The target was a C2-domain ABA-related 7-like protein from Prosopis, possibly just one domain of it: MAQVNGEQEMWLMNKVVQLCRDVGSENVADPRRFCSNKKLGCRFGFLGILKLRVKKGINLAVRDSRASDPYVVVTMHEQKLRTKVVESECNPEWNDELTLYVKRIDAPIILAVLDKDTFTEDDPMGEAELDIKPLLECVKMNMASTQDLEEGGVLRTVQPSRNNCLSEESLCTWTDGKFRQEMFLRLTKVERGELLVQIEWNDQGCLGLSNLDF

The starting binder was a nanobody (VHH), numbered here sequentially along its chain: QVQLVESGGGLVQAGGSLRLSCAASERISSFAEMGWFRQAPGKEREFVAAILVNGGFTDYADSVKGRFTISRDNNKNTISLQMNSLKPEDTAVYYCAASTSFSDDPAAEYYDHWGQGTQVTVSS

In silico complex, binder last:
């Protein structure tokens, strides 16, 4: 494993200490215990945590004229998470936040929309693949910089292409001290429908992103 | 209110094995992280093992690596700790713990639900 630059370690440590203080927590007697180097990613062997907010579905394709009870299943390798079910709705608002542990940035992240069926297997209502690389590139570039980011700043603009599921322009931003990206995703294998989602990156690894090529 | 109930403790000879189980009153998929801690008389509670409920990523204390295996069973709503090659220094009360929230803090301060403990005694 390549050694990390001592200045990068000091910078990251200072960021962690400041985050603990900014939370304004009246913690136990030793606040350094909460701001230690023992990150989840170091403990469990992943690069970071992706917070995926599945906000809503838009004009979902109805398989039956009566009622769709849609929910979203998110998979990444052995990780499988689900939103709640929204009954009788083709424009559901889930607003569920799901947590994914990212070991490899090239692992597929699939969002599948299903119609809950009481008597048979649930019916597919389309799927989309989530591309997290543009946001992670912003995170990697910031790790090499000493310049503070501005609240609400746009770090990068991502366009729809044949290599992603974006239905419209998506912005990578720095908001509330977090790297975030809101996306409208076009569902495939169906005639219509979109998902509105937001991702947020939490760097929990032992500087793994700094060593990766995108 | 979340309840965690440990079982499987007991008396065993050095070199033997035990399997601890922890049953949760809620679906374990509602938790982010679950784990085992232990406390010997006169000592502070120490980390033994943890598992991320989603994805099954595991972490172990150095003193138990290679001897203990943490696992989960979402269908039975349990986590387990298989303890092999037991030593007298493994003698302790073993506690099951869980957290429903995400944090990048150390494991001990991260857990906010605890069981009552089960005694494991390893004789020479």
């Amino acid at each position: 494993m390549a050694q990390v630059n001592g200045e990068q370690e000091m910078w990251l440590m200072n960021k962690v200490v400041q985050l603990c203080r900014d939370v304004g927590s009246e913690n136990v007697a030793d606040p350094r215990r909460f701001c230690s180097n023992k990150k989840l990613g170091c403990r469990f062997g992943f690069l970071g945590i992706l917070k995926l907010r599945v906000k809503k579905g838009i004009n979902l394709a109805v398989r039956d004229s009566r009622a769709s009870d849609p929910y979203v299943v998110v998979t990444m390798h052995e990780q499988k998470l689900r939103t709640k079910v929204v009954e009788s709705e083709c424009n559901p608002e889930w607003n569920d936040e799901l947590t994914l542990y990212v070991k490899r940035i090239d692992a597929p992240i699939i969002l599948a929309v299903l119609d809950k069926d009481t008597f048979t297997e649930d019916d597919p209502m389309g799927e989309a693949e989530l591309d997290i690389k543009p946001l992670l590139e912003c995170v990697k570039m910031n790790m090499a910089s000493t310049q503070d980011l501005e609240e609400g700043g746009v770090l990068r603009t991502v366009q729809p292409s044949r290599n992603n599921c974006l239905s419209e322009e998506s912005l990578c931003t720095w908001t509330d001290g977090k790297f975030r990206q809101e996306m409208f995703l076009r569902l495939t294998k169906v005639e219509r429908g979109e998902l509105l989602v937001q991702i947020e990156w939490n760097d929990q690894g032992c500087l793994g992103l700094s060593n990766l090529d995108f | 209110q979340v309840q965690l109930v440990e079982s499987g403790g007991g008396l065993v000879q050095a070199g033997g094995s035990l399997r601890l189980s922890c049953a949760a009153s809620e679906r374990i998929s509602s938790f982010a992280e679950m784990g085992w801690f232990r406390q010997a008389p006169g000592k502070e509670r120490e980390f033994v093992a943890a598992i991320l409920v989603n994805g099954g990523f595991t972490d172990y204390a150095d003193s138990v690596k290679g001897r203990f295996t943490i696992s989960r069973d979402n269908n039975k709503n349990t986590i387990s700790l298989q303890m092999n090659s037991l030593k007298p220094e493994d003698t302790a009360v073993y506690y099951c713990a869980a957290s429903t929230s995400f944090s990048d803090d150390p494991a001990a301060e991260y857990y906010d639900h605890w069981g009552q403990g089960t005694q494991v005694t390893v004789s020479s």

The site centred on the target's Phe44, Phe46 and Tyr101, a hydrophobic patch covered by the binder's CDR2 residues Ala50, Leu52 and Phe57. Beside it, the target's Arg43 formed salt bridges with the binder's Glu33 (CDR1) and Asp59 (CDR2). The binder's Asn54 reached toward the target's Gln79, while CDR3 met the target's Lys39 and Leu40. Every structure and outcome here was computed, with effects on binding judged from how the predicted interfaces scored, and nothing was measured.

## Mutant 1: F57L, F102Y, Y111I

This mutant ranked far below the starting design. It had no reliable predicted pose, so only the old contacts offered clues. The binder's Phe57 had lain against the target's Phe44, Tyr101 and Lys103, and Phe102 against Leu40, while Tyr111 only grazed Arg43. A smaller leucine at 57 may have left the aromatic patch poorly covered, though no mutation was isolated.

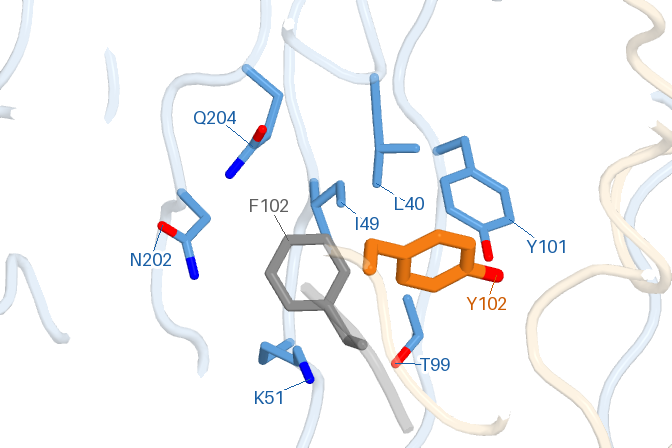
F102Y is overlaid on the starting pose near the target's Leu40 and Tyr101, with the old side chain gray, the new one orange and target residues blue. In every panel, a dashed line is a polar contact in that particular model; a bond that most other predictions lack is treated as absent in the text.

## Mutant 2: F102P, D104R, Y111T

These CDR3 mutations underperformed badly in silico and gave no dependable pose. The binder's Asp104 had formed a salt bridge with the target's Lys39, so arginine plausibly turned attraction into repulsion. Proline also removed the ring that had rested on Leu40 and may have distorted the loop.

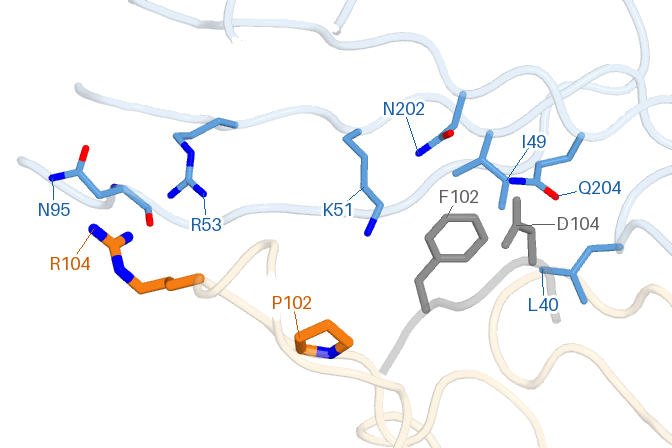
D104R and F102P are overlaid on the starting pose near the target's Leu40, Ile49 and Lys51.

## Mutant 3: I51T, L52Q, T58K

The ranking again fell sharply, and the model could not place the binder with confidence. Its Ile51 and Thr58 had been peripheral, but Leu52 had nestled among the target's Phe44, Phe46 and Tyr101. Burying a polar amide among those rings seemed the likeliest problem, and a lysine near the target's Arg43 may have added to it.

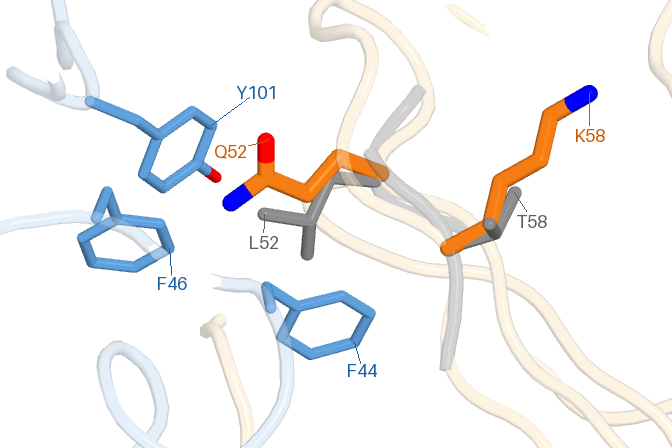
L52Q and T58K are overlaid on the starting pose beside the target's Phe44, Phe46 and Tyr101.

## Mutant 4: A32F, A107L, E109P

This combination ranked about level with the start and was not kept. None of the original residues had touched the target consistently. In a shifted pose, the binder's Phe32 brushed the target's Tyr101, Leu107 brushed Val16 and Leu19, and Pro109 brushed Phe34. The binder's Glu44 also gained a salt bridge with Arg21, and Tyr111 a hydrogen bond to Arg43, without net benefit.

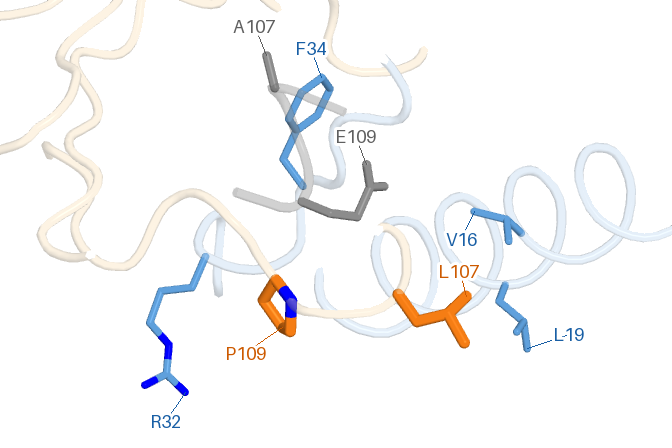
A107L and E109P are shown near the target's Val16, Leu19 and Phe34, with the old binder overlaid on the new pose.

## Mutant 5: N54R, G55A, A107E

These mutations ranked lower than the start. The binder's Asn54 had hydrogen-bonded to the target's Gln79 and the backbone of Thr99, and touched Leu81. Arg54 found no stable partner as the pose moved. Ala55 settled against the target's Gln79 and Tyr101, and Glu107 paired with Arg33, but those gains apparently could not replace the lost hydrogen bonds.

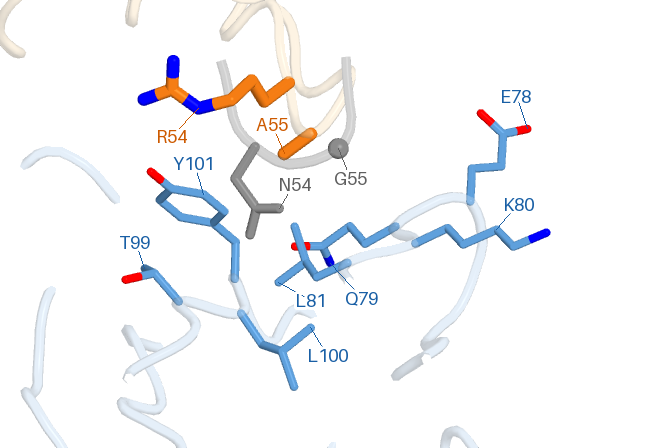
N54R and G55A are shown beside the target's Gln79, Leu81, Thr99 and Tyr101.

## Mutant 6: A32L, T58L

The pair underperformed by a wide margin, leaving no credible pose. The binder's Ala32 had made no lasting contact, and Thr58 had only skimmed the target's Arg43 and Phe44, so the contacts did not explain the drop.

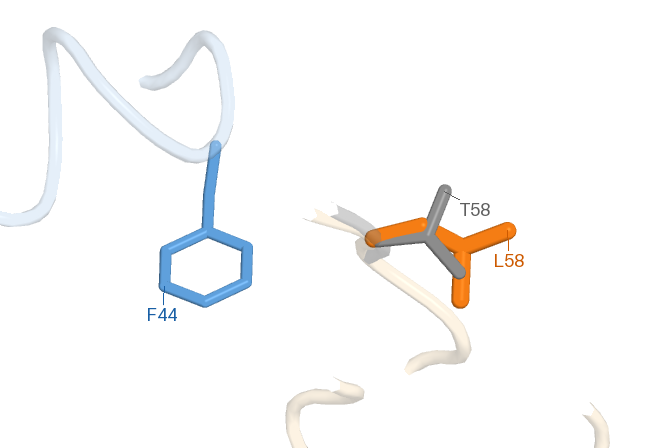
T58L is overlaid on the starting pose near the target's Phe44.

## Mutant 7: F57Y, F102L, D105S

This mutant also ranked far lower, with an uncertain pose. Tyrosine added a hydroxyl to the binder ring lying on the target's Phe44 and Tyr101, and leucine shrank the side chain facing Leu40. The binder's Asp105 had no regular partner. The hydroxyl may have fitted poorly, but the effects could not be separated.

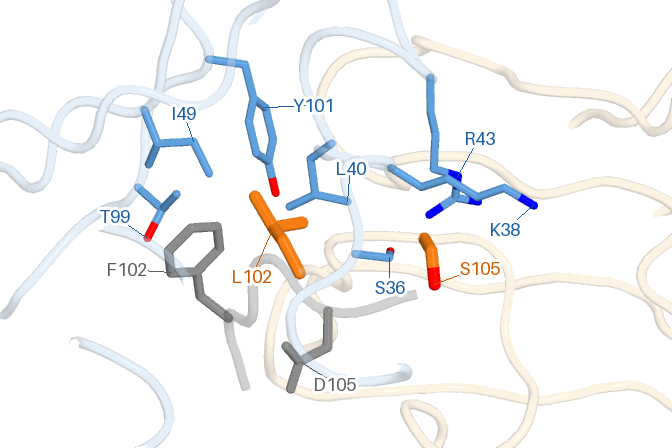
F102L and D105S are overlaid on the starting pose near the target's Lys38, Leu40 and Arg43.

## Mutant 8: F102W

F102W outperformed the start in silico and became the current lead. The binder's Phe102 had rested on the target's Leu40, whereas Trp102 only grazed Thr99 and Tyr101. The pose shifted, bringing the binder's framework Phe37 and Phe47 onto the target's Phe34, which also formed a backbone-to-backbone hydrogen bond with the binder's Glu109. The gain therefore probably came from repositioning more than from the indole's own contacts.

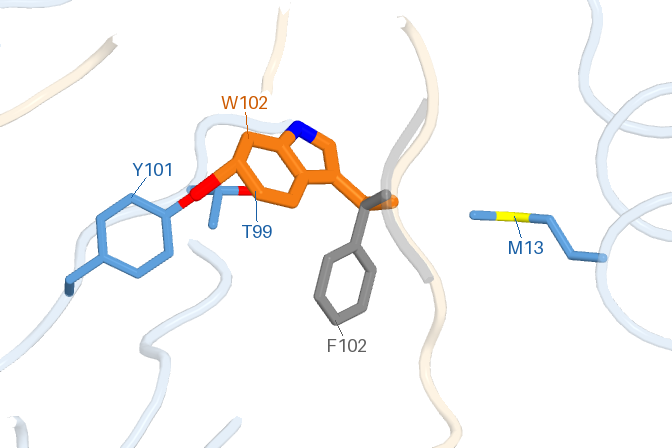
F102W is shown near the target's Met13, Thr99 and Tyr101, with the old binder overlaid on the new pose.

## Mutant 9: N54Q, W102L

This pair ranked higher still and took over as the current lead. The binder's Gln54 kept asparagine's contacts with the target's Gln79 and Leu81, reached Tyr101, and restored the hydrogen bond to the Thr99 backbone that the Trp102 design lacked. Leu102 fitted against the target's Leu40 and Tyr101.

The pose moved again, giving up the Phe34 contacts. Instead, the binder's Ser103 backbone hydrogen-bonded to the target's Arg43, Pro106 leaned on that arginine, and Asp104 touched Lys39. A longer amide and a compact hydrophobe seemed to suit this arrangement, though neither earned sole credit. Leu102 had also appeared in mutant 7, so its surroundings evidently mattered.

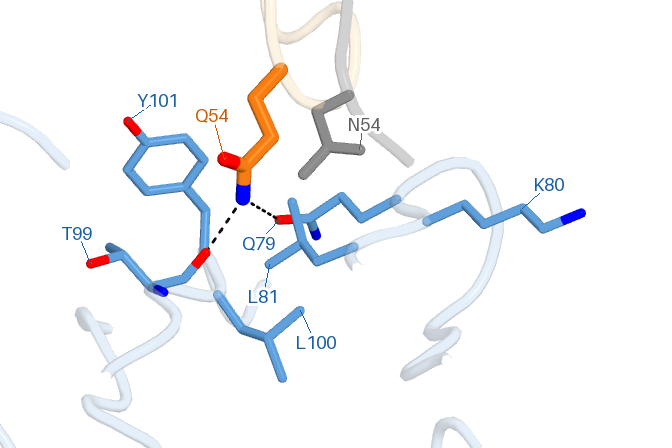
N54Q is shown among the target's Gln79, Leu81, Thr99 and Tyr101.

## Mutant 10: G55A

On its own, G55A ranked below the current lead. The binder's Gly55 had hardly touched the target's Glu78 and Gln79, while alanine pressed against Gln79 and Tyr101. The pose shifted, and the binder's Gln54 lost its Gln79 hydrogen bond and its Tyr101 contact. In this background, the added methyl appeared to cost its neighbour more than it contributed.

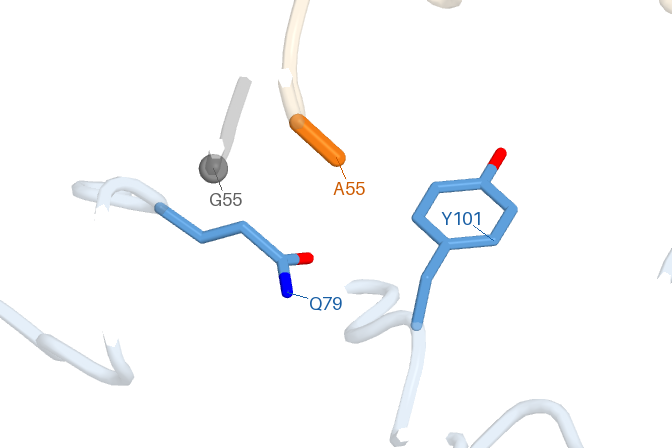
G55A is shown next to the target's Gln79 and Tyr101.

## Mutant 11: G55N

Asparagine here underperformed the current lead heavily. Like alanine, it lay against the target's Gln79 and Tyr101, moved the pose and broke the hydrogen bond from the binder's Gln54 to Gln79. The steeper fall suggested little room for a larger, polar side chain.

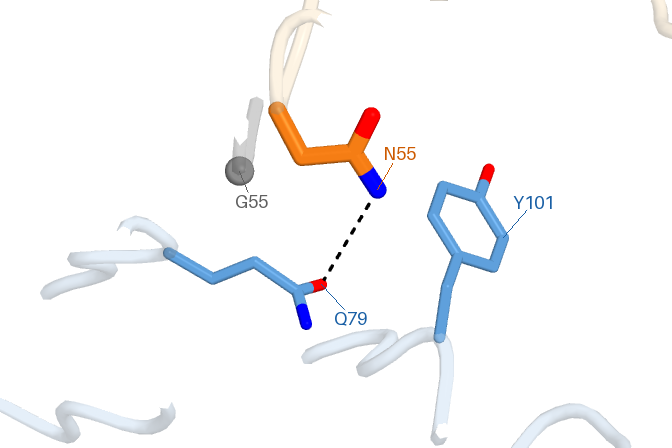
G55N is shown next to the target's Gln79 and Tyr101.

## Mutant 12: S99A

S99A left the ranking essentially unchanged and was not carried forward. Although the pose shifted, neither serine nor alanine at this CDR3 position engaged the target, so the hydroxyl looked dispensable.

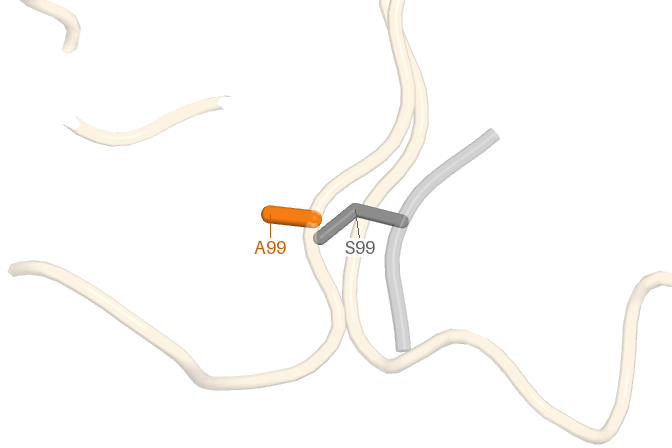
S99A is shown with no target residue close enough to draw.

## Mutant 13: E33L, D104Y, D105I

This mutant ranked much lower than the current lead and produced no trustworthy pose. The binder's Glu33 had paired with the target's Arg43 and touched Phe44, Asp104 had lain against Lys39, and Asp105 had skimmed Arg43. Stripping negative charge from the face opposite these basic residues was the probable cause.

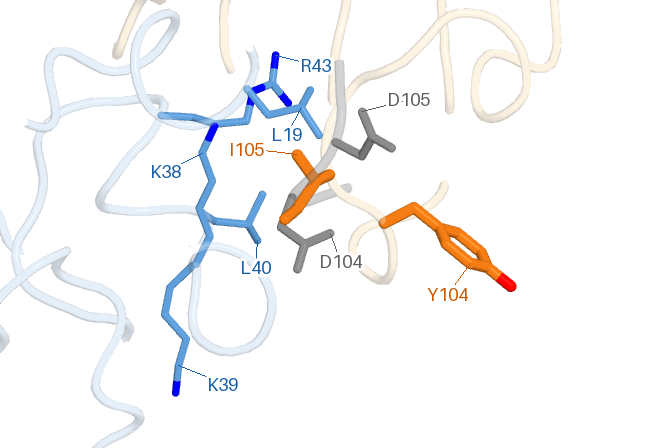
D104Y and D105I are overlaid on the lead's pose near the target's Lys38, Lys39 and Arg43.

## Mutant 14: L52Y, F57L, L102N

Together these fell far down the ranking, with no convincing placement. The binder's Leu52 and Phe57 had shared the target's Phe44 and Tyr101, and Leu102 had spanned Leu40 and Tyr101. Enlarging one, shrinking another and making the third polar probably spoiled the hydrophobic fit.

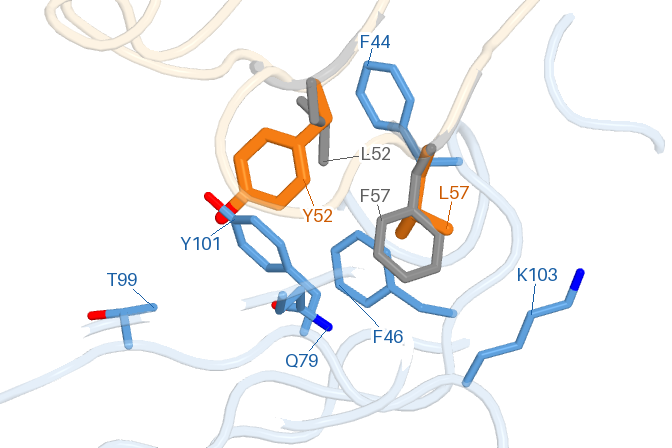
L52Y and F57L are overlaid on the lead's pose beside the target's Phe44, Phe46 and Tyr101.

## Mutant 15: A32P, G55A, T58N

This combination outperformed the current lead in silico and replaced it. The binder's Ala55 again rested on the target's Gln79 and Tyr101, but now the pose held and Gln54 kept its hydrogen bonds, although Asp104 left Lys39. Pro32 made no persistent contact, and Asn58 only skimmed the target's Arg43 and Phe44, as threonine had.

Since G55A alone had ranked lower, the gain needed one or both of its companions. They may have adjusted the loops to accommodate the methyl, but the contacts did not show how.

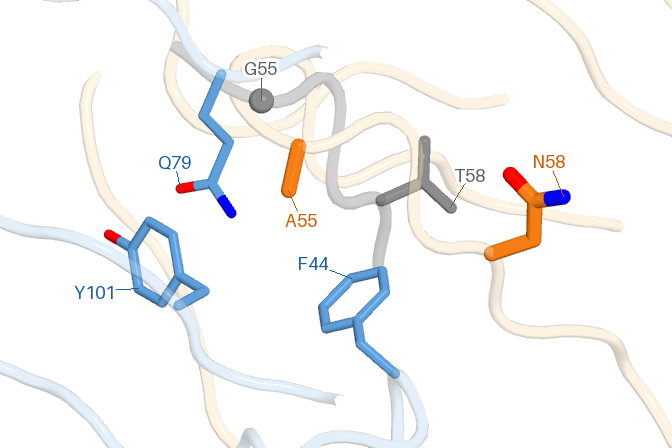
G55A and T58N are shown with the target's Phe44, Gln79 and Tyr101.

## Mutant 16: Q54M, F57W

The two mutations ranked far below the current lead. The binder's Met54 touched only the target's Leu81, losing Tyr101 and the hydrogen bonds to Gln79 and Thr99. Trp57 kept the target's Phe46, Tyr101 and Lys103 but lost Phe44. The binder's Ala55 also left Tyr101, and its framework Arg72 lost a salt bridge with Glu78. Both the missing amide and the bulkier ring could have contributed.

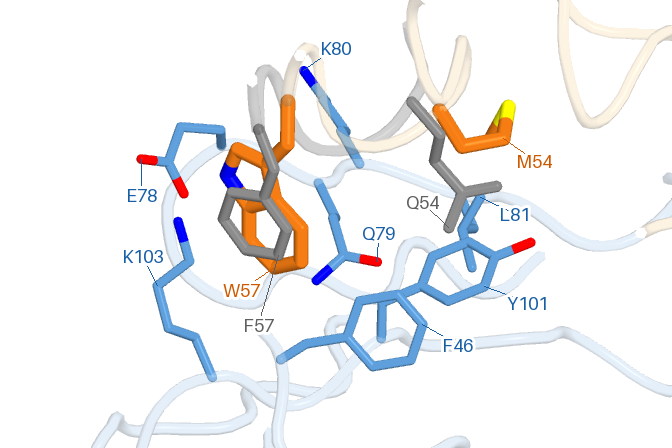
F57W and Q54M are shown among the target's Phe46, Gln79, Leu81, Tyr101 and Lys103.

## What the predictions favored

Mutant 15 was the best design overall, ranking far above the start with a confidently predicted interface. It carried A32P, N54Q, G55A, T58N and F102L: QVQLVESGGGLVQAGGSLRLSCAASERISSFPEMGWFRQAPGKEREFVAAILVQAGFNDYADSVKGRFTISRDNNKNTISLQMNSLKPEDTAVYYCAASTSLSDDPAAEYYDHWGQGTQVTVSS

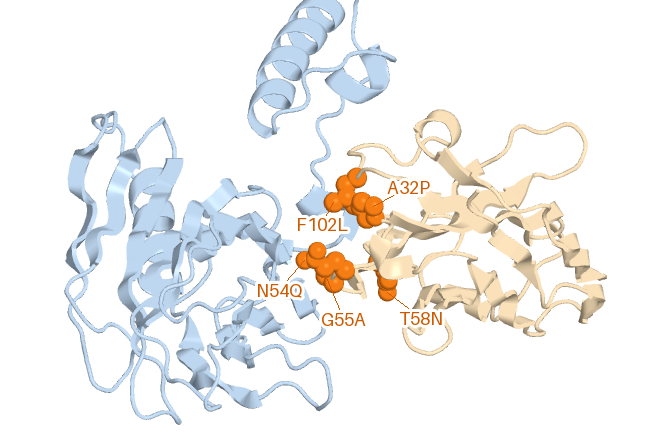
The final complex is shown with the target pale blue, the binder pale orange and the side chains changed from the start as orange spheres.

The predictions favored a close hydrophobic fit over the target's Phe44, Phe46 and Tyr101, supplied by the binder's Ala50, Leu52 and Phe57, with Leu102 extending it to Leu40. They favored an amide at binder position 54, bonding to the target's Gln79 and Thr99 backbone, and acids at 33 and 59 to meet Arg43. The binder's Ser103 and Pro106 further enclosed that arginine, while at the edges Arg72 paired with the target's Glu78 and Tyr110 rested on Arg33.

The changes to avoid were replacing the binder's Leu52 or Phe57, losing the amide at 54, and removing acids that faced the target's basic residues, although all were tested only in combinations. Position 55 favored a small residue, with alanine ranking higher only alongside A32P and T58N, where Gln54 kept its hydrogen bond to the target's Gln79.